# An antibody Fv against the helical face of a HEPN domain protein

A glutamate near the end of the target's last helix lies in the middle of this site, ringed by side chains from both chains of the starting antibody. The target is a HEPN domain protein from Desulfurococcaceae, and the binder is an Fv with a heavy chain (HC) and a light chain (LC). All structures and binding effects described here are computed predictions, and none is a laboratory measurement.

Target sequence: MSMEYVDLLRSRAKRYLESALNNLLSNRFDVAIVEAEIASQLALKALIAKIGFEPPRTHMVRQLFSFIIDNRLLPENMLNIIRNYVKKNREKLIILERARIVGQYGASDVDRDEAEIAVNTAREVLGVVEKLWEMVV

Starting design: VH: EVQLVESGGGLVQPGKSLKLSCEASGFTFSKSFMHWVRQAPGRGLESVAYISDDGYNKKYADAVKGRFTVSRDNAKNLLFLQMNILKSEDTAMYYCARSHKMRLYWGQGTMVTVSS VL: DIQMTQSPSSLPASLGDRVTINCQASQDIGDFLNWYQQKPGKAPKLLIYYASSLEDGVPSRFSGSGSGRDSSFTISSLESEDIGSYYCQQSDIPPWTFGPGTKLEIK

Folding the sequences together gives this model.
Amino acid sequence: MSMEYVDLLRSRAKRYLESALNNLLSNRFDVAIVEAEIASQLALKALIAKIGFEPPRTHMVRQLFSFIIDNRLLPENMLNIIRNYVKKNREKLIILERARIVGQYGASDVDRDEAEIAVNTAREVLGVVEKLWEMVV
Amino acid sequence: EVQLVESGGGLVQPGKSLKLSCEASGFTFSKSFMHWVRQAPGRGLESVAYISDDGYNKKYADAVKGRFTVSRDNAKNLLFLQMNILKSEDTAMYYCARSHKMRLYWGQGTMVTVSS
Amino acid sequence: DIQMTQSPSSLPASLGDRVTINCQASQDIGDFLNWYQQKPGKAPKLLIYYASSLEDGVPSRFSGSGSGRDSSFTISSLESEDIGSYYCQQSDIPPWTFGPGTKLEIK
Repeated sequence: MSMEYVDLLRSRAKRYLESALNNLLSNRFDVAIVEAEIASQLALKALIAKIGFEPPRTHMVRQLFSFIIDNRLLPENMLNIIRNYVKKNREKLIILERARIVGQYGASDVDRDEAEIAVNTAREVLGVVEKLWEMVV
Repeated sequence: EVQLVESGGGLVQPGKSLKLSCEASGFTFSKSFMHWVRQAPGRGLESVAYISDDGYNKKYADAVKGRFTVSRDNAKNLLFLQMNILKSEDTAMYYCARSHKMRLYWGQGTMVTVSS
Repeated sequence: DIQMTQSPSSLPASLGDRVTINCQASQDIGDFLNWYQQKPGKAPKLLIYYASSLEDGVPSRFSGSGSGRDSSFTISSLESEDIGSYYCQQSDIPPWTFGPGTKLEIK
């Protein structure tokens, strides 16, 4: 994967998060949670590619984190950042992973609380990625 | 050879503005996170501002929030610090610093003196 | 912001002494801690990163240890060229904040 494409994935992740925040503020909760999920997976795929590995084809945020941990793609102190984050935030990450399907195909309207959890969790995921990005450059 | 050269310091009256520049060479500037750190005469080091490699994320020390703005021009390898509403307590040597693998590497600094 | 403290603030010592400077963070920062030396009129110079790793070209008499909230910096045998100020700095969460410094002087 070219470095130009890595930079593009990273930029897209940030654009999707901005759009998710705008849609949350505009009460378009179903769109907001879909965009939050997209932002999170693109950010993690960009990080994996930045450190020189092919991102797995999964869209599951916890599987992308596990790929980094289980293959020891980073030094141990950086892996501990990921381990601690995933451990503390398991339920929120599950909500985020399901957000694409819930937002596109769910039988009920997405409420504000669901949208806030998903968008805030995506903000946190992009924050973890940004911290790791600085550490590897 | 990695070099960071700060400029734009000088004597300025309280309430006025000043813009500092830092010219970077010897490394890929557009892939480096950058910091401004200051040191008042006879005092310790104090973080001022932080900017990510793509300019997306910025952080400021509480003492300068709302008054200072960090920015960068990756095409020209320049880092900036716009300082507005200067106060006497902003008098300090201002250092440009590159972070590389979580370590700061420093320029030589430019002196800012805020005095009547 | 993570607040950093150092002790002592001033440290007179004799040549050949073992010198230790302590640093504390307001929260757990893991091993994301650096030590810098600053000579009068000069920019700071990196000595130690990741709490205990020695920067290239730095003499082996310098060392660092610790993790979490507590770290220390040691000069095993003080030399005259080691006079200056020493700062710890957390590199965990921006803005990367500094301890207040320790001024090391030869008696």

Residues are numbered sequentially along each chain, without an antibody numbering scheme. Binder residues carry an HC or LC label. Each round applies its swaps to the template, meaning the best design so far.

## The light-chain edge and the last helix

Round 1 makes LC D31N/Y50Q, which is predicted to weaken binding greatly. In the template, LC D31 hydrogen-bonds to target N77, while LC Y50 only grazes target N77, M78 and M135. The swaps remove a negative charge and an aromatic ring from this edge. The variant has no reliably modelled placement, so its contacts cannot show which loss matters, and the starting design remains the template.

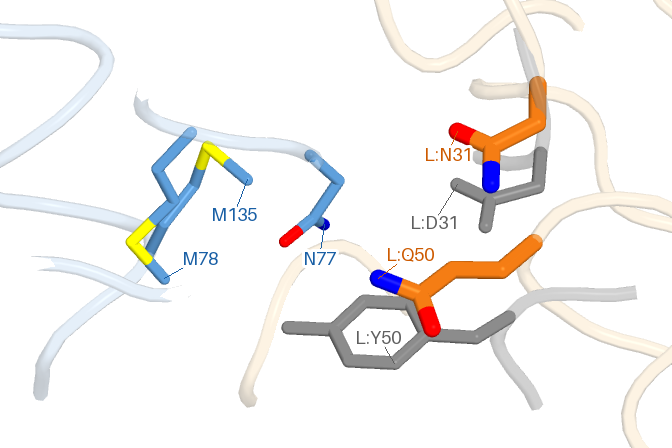
LC D31N/Y50Q beside target N77, M78 and M135, with old side chains in gray, new ones in orange and target residues in blue. These views use one predicted model apiece and draw its polar contacts as dashes; only those that persist from model to model count as bonds in the text.

Round 2 combines HC F33H/LC Y50L, and predicted binding is much weaker. HC F33 rests against target E130, W133, E134 and V137, a stretch of helix whose tryptophan and valine suit a nonpolar ring. Histidine is smaller and more polar, and may cover that surface less well. However, LC Y50 loses its ring at the same time, and the variant cannot be placed with confidence, so neither swap can be singled out. Both are dropped.

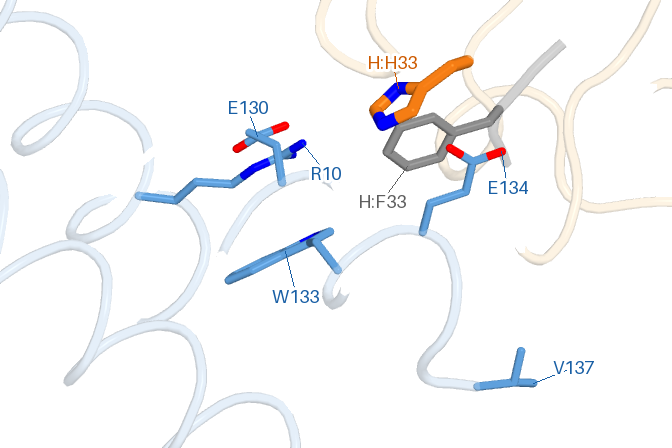
HC F33H with target R10, E130, W133, E134 and V137.

## CDR-H3 at the target's C-terminus

In round 3, HC S99H leaves predicted binding about the same. The serine hydrogen-bonds to target E134, whereas the histidine lies against that glutamate and bonds to its backbone. Elsewhere, LC S91 gains a backbone hydrogen bond to target K131, and LC W96 loses its contact with target E134. The gains and losses appear to balance, and the template keeps serine.

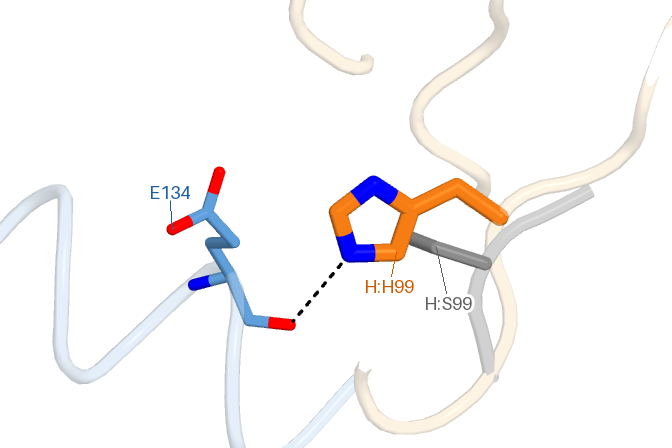
HC S99H next to target E134.

Round 4 introduces HC H100Q, which is predicted to strengthen binding. Histidine and glutamine both make only glancing contact with target V137, and the hydrogen bond from HC S99 to target E134 disappears. The contacts do not explain the gain. HC Q100 enters the template.

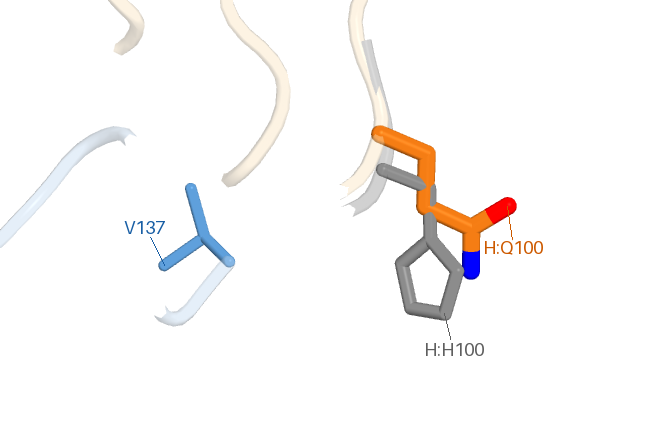
HC H100Q near target V137.

## CDR-H2 and the light-chain loops

With HC Y56W/LC W96F, round 5 is predicted to strengthen binding. In the template, HC Y56 lies against target K14 and E18. Tryptophan keeps the lysine contact, reaches target L17 and hydrogen-bonds to target E18. Its larger ring offers more nonpolar surface to the leucine while also supplying an NH donor for the glutamate. LC F96 touches target E134, as the tryptophan did before it. The added leucine contact is a plausible source of the gain, although this round does not separate the swaps. Both are carried forward.

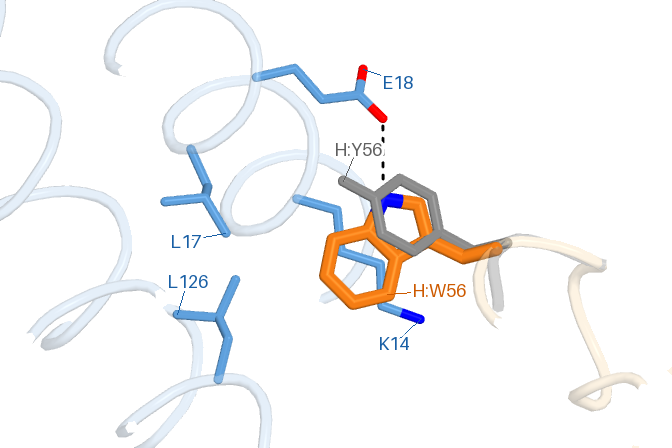
HC Y56W with target K14, L17, E18 and L126.

Round 6 makes LC G30S/P94L, and the pair strengthens predicted binding. Neither original residue has a persistent target contact. Afterwards, LC S30 brushes target N77 and LC L94 brushes target E134. Like-charge approaches also disappear, between HC K31 and target K50 and between HC D54 and target E130, while LC F96 loses its contact with target E134. A small adjustment that eases repulsion could account for the result, but the direct contacts are too slight to establish a cause. Both swaps join the template.

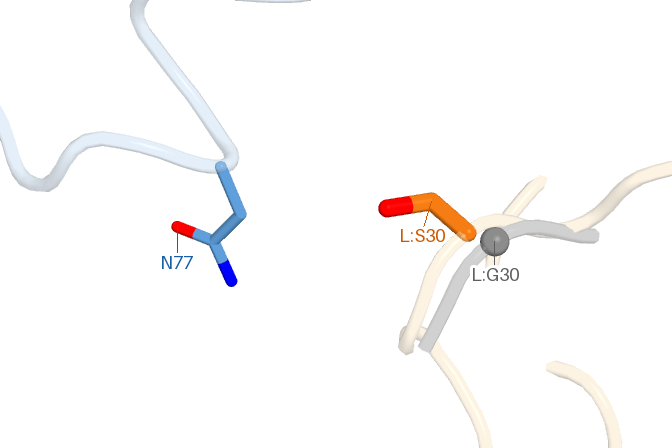
LC G30S near target N77.

## The charged patch and the CDR-H3 contacts

Round 7 pairs HC D54N/S99L and is predicted to weaken binding sharply. In the template, HC D54 forms a salt bridge with target K14, and HC S99 lightly touches target E134. The variant sits differently on the target: HC N54 has no lasting contact, and HC L99 grazes target D109, outside the original site. Losing the charge pair, or crowding a glutamate with a nonpolar side chain, could each disfavor the original arrangement. Neither swap is kept.

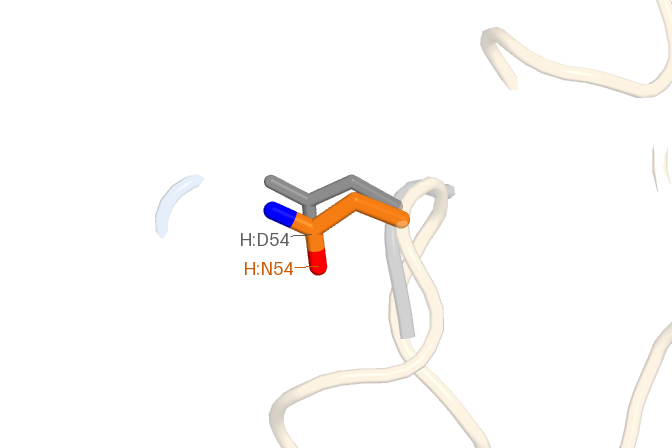
HC D54N, with the old binder laid onto the new pose and no target residue close enough to be drawn.

HC M102S, in round 8, makes little difference to predicted binding. Methionine lies against target E134 and M135, and serine replaces that packing with a hydrogen bond to the glutamate. Meanwhile, HC Y50 loses its own hydrogen bond to target E134, and HC D54 again approaches the like charge of target E130. This position seems to accept either nonpolar packing or a small polar contact. The template retains methionine.

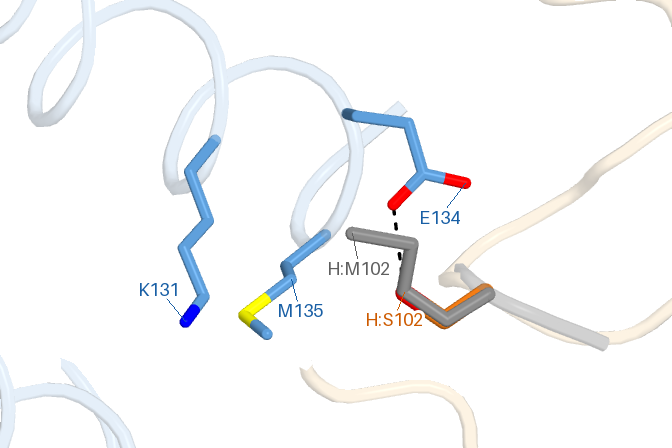
HC M102S with target K131, E134 and M135.

Round 9 tests HC D53S/LC D31T, which greatly weakens predicted binding. HC D53 forms a salt bridge with target R10, though it also sits near the negative charge of target E130. LC D31 touches and hydrogen-bonds to target N77. The variant yields no dependable pose. Any relief from repulsion may be outweighed by removing the carboxylates, but their separate contributions are unresolved. The template stays unchanged.

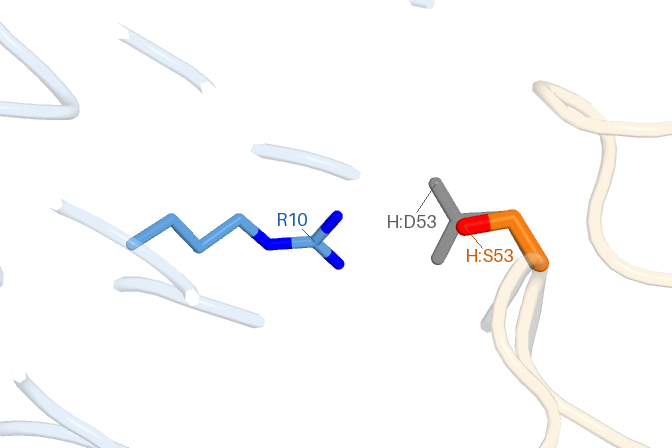
HC D53S near target R10, with the variant laid onto the earlier design's pose.

## The heavy-chain aromatics and their neighbors

In round 10, HC W56I is predicted to weaken binding by a wide margin. Isoleucine still touches target K14, but both the contact with target L17 and the hydrogen bond to target E18 are gone. Elsewhere, HC F33 gains contact with target E130, and HC D54 gains a salt bridge with target R10 while nearing target E130. These changes do not compensate. The single swap suggests that hydrophobicity alone is insufficient here, and that a broad ring with a hydrogen-bond donor fits better. Tryptophan stays.

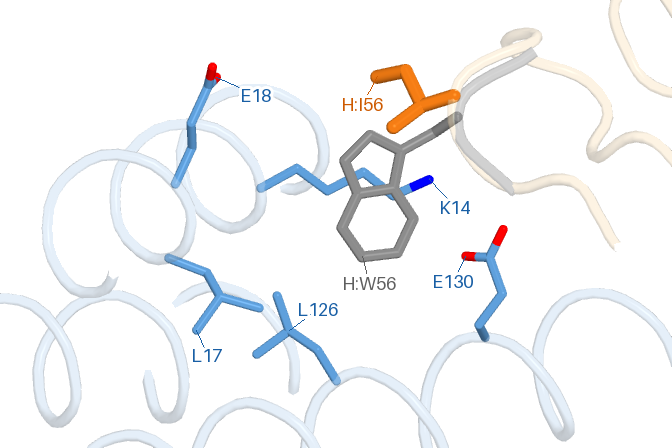
HC W56I with target K14, L17, E18, L126 and E130.

Round 11 applies HC F33G/D54S, and modelled binding weakens severely. Glycine removes the ring that covers target W133, E134 and V137, while serine removes the charge that pairs with target K14. Contacts on different parts of the site are thus put at risk together, and no trustworthy placement emerges. The pair is discarded.

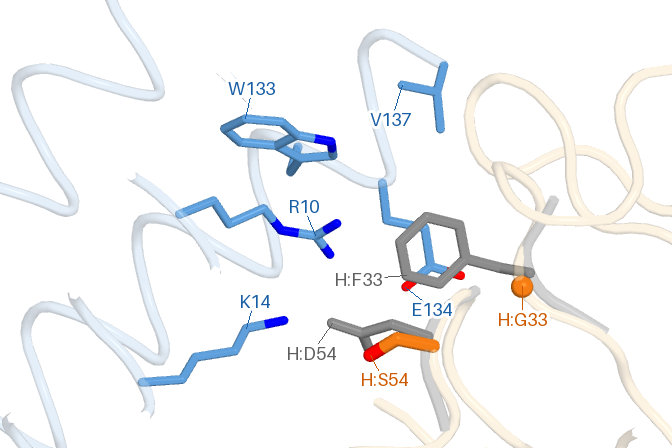
HC F33G/D54S with target R10, K14, W133, E134 and V137, the variant laid onto the earlier design's pose.

Round 12 makes HC F33G alone, which is predicted to weaken binding, though less than the preceding pair. Glycine barely reaches target E134 and loses the packing against target W133 and V137. HC D54 gains a salt bridge with target R10 and approaches target E130, which HC W56 now touches. The result supports a role for the phenylalanine ring, and the comparison suggests that HC D54S adds to the loss in round 11. The template keeps HC F33.

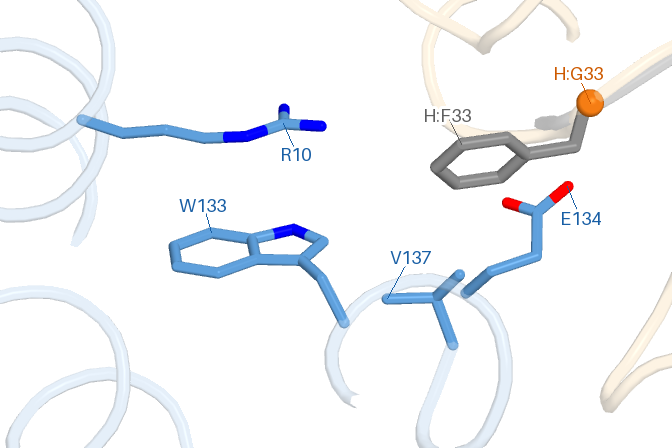
HC F33G with target R10, W133, E134 and V137.

For HC F33L/S99K in round 13, the prediction is much weaker binding. Leucine is nonpolar but lacks the flat face that phenylalanine presents to target W133, E134 and V137. Lysine could in principle pair with target E134, which HC S99 only grazes, but its long charged side chain may not fit there. Without a reliable pose, both explanations remain tentative, and neither swap is adopted.

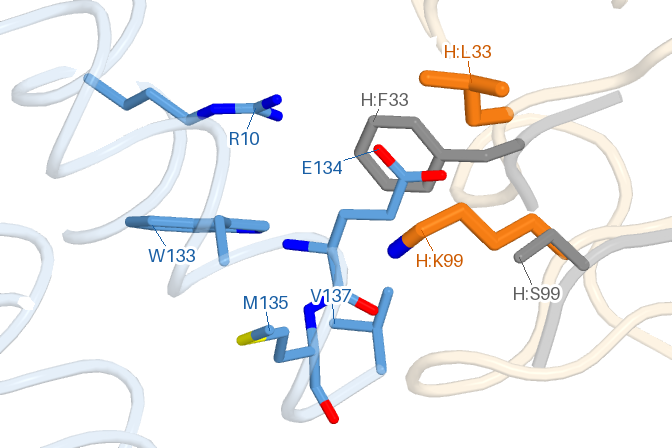
HC F33L/S99K with target R10, W133, E134, M135 and V137, the variant laid onto the earlier design's pose.

Round 14 makes HC W56Y/Q100E and is predicted to weaken binding. Tyrosine preserves the contact with target K14 and the hydrogen bond to target E18, but no longer packs against target L17. HC E100 skims target V137, as glutamine does, while adding negative charge near an acidic stretch. HC D54 gains a salt bridge with target R10 and nears target E130, to which HC N57 now hydrogen-bonds. The lost leucine contact agrees with rounds 5 and 10, although the added charge may also contribute. The template is retained.

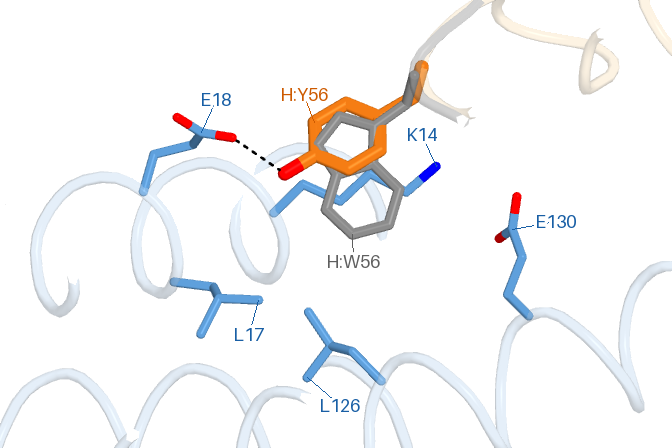
HC W56Y with target K14, L17, E18, L126 and E130.

## The whole interface

The best design is the template from round 6, carrying HC Y56W/H100Q and LC G30S/P94L/W96F. It is predicted to bind much more strongly than the starting design, and its interface is modelled with confidence.

Final design: VH: EVQLVESGGGLVQPGKSLKLSCEASGFTFSKSFMHWVRQAPGRGLESVAYISDDGWNKKYADAVKGRFTVSRDNAKNLLFLQMNILKSEDTAMYYCARSQKMRLYWGQGTMVTVSS VL: DIQMTQSPSSLPASLGDRVTINCQASQDISDFLNWYQQKPGKAPKLLIYYASSLEDGVPSRFSGSGSGRDSSFTISSLESEDIGSYYCQQSDILPFTFGPGTKLEIK

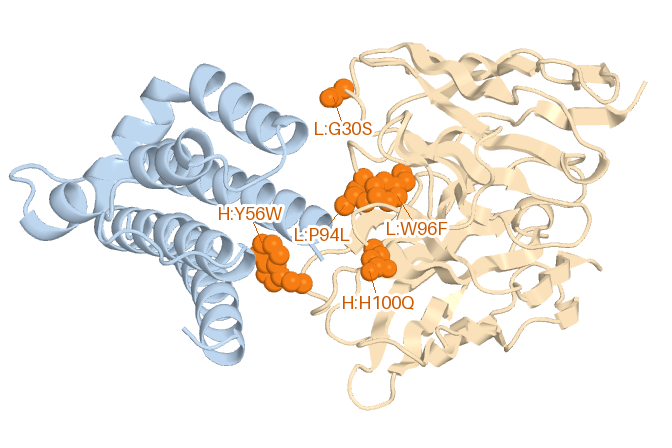
The whole final complex, with the target in pale blue, the binder in pale orange and side chains that differ from the start as orange spheres.

The predictions favor aromatic side chains at HC 33 and HC 56, where single swaps give the clearest evidence. Phenylalanine at HC 33 covers target W133, E134 and V137. Tryptophan at HC 56 spans target K14 and L17 and hydrogen-bonds to target E18. They also favor keeping aspartates at HC 53 and HC 54, opposite target R10 and K14, and at LC 31, beside target N77, although that evidence comes from combined swaps.

Other modelled contacts are not tested directly: HC K31 pairs with target D7, LC D92 pairs with target K131, HC Y50 bonds to target E134, HC K101 bonds backbone to backbone with target V137, and LC F32 covers target N77, I81 and M135. There is some latitude in CDR-H3, where HC 99 accepts serine or histidine and HC 102 accepts methionine or serine, while glutamine is preferred to histidine at HC 100.

The predictions argue against shrinking the rings at HC 33 or HC 56. With less certainty, they also argue against neutralizing the aspartates at HC 53, HC 54 or LC 31, replacing LC Y50, or placing leucine or lysine at HC 99.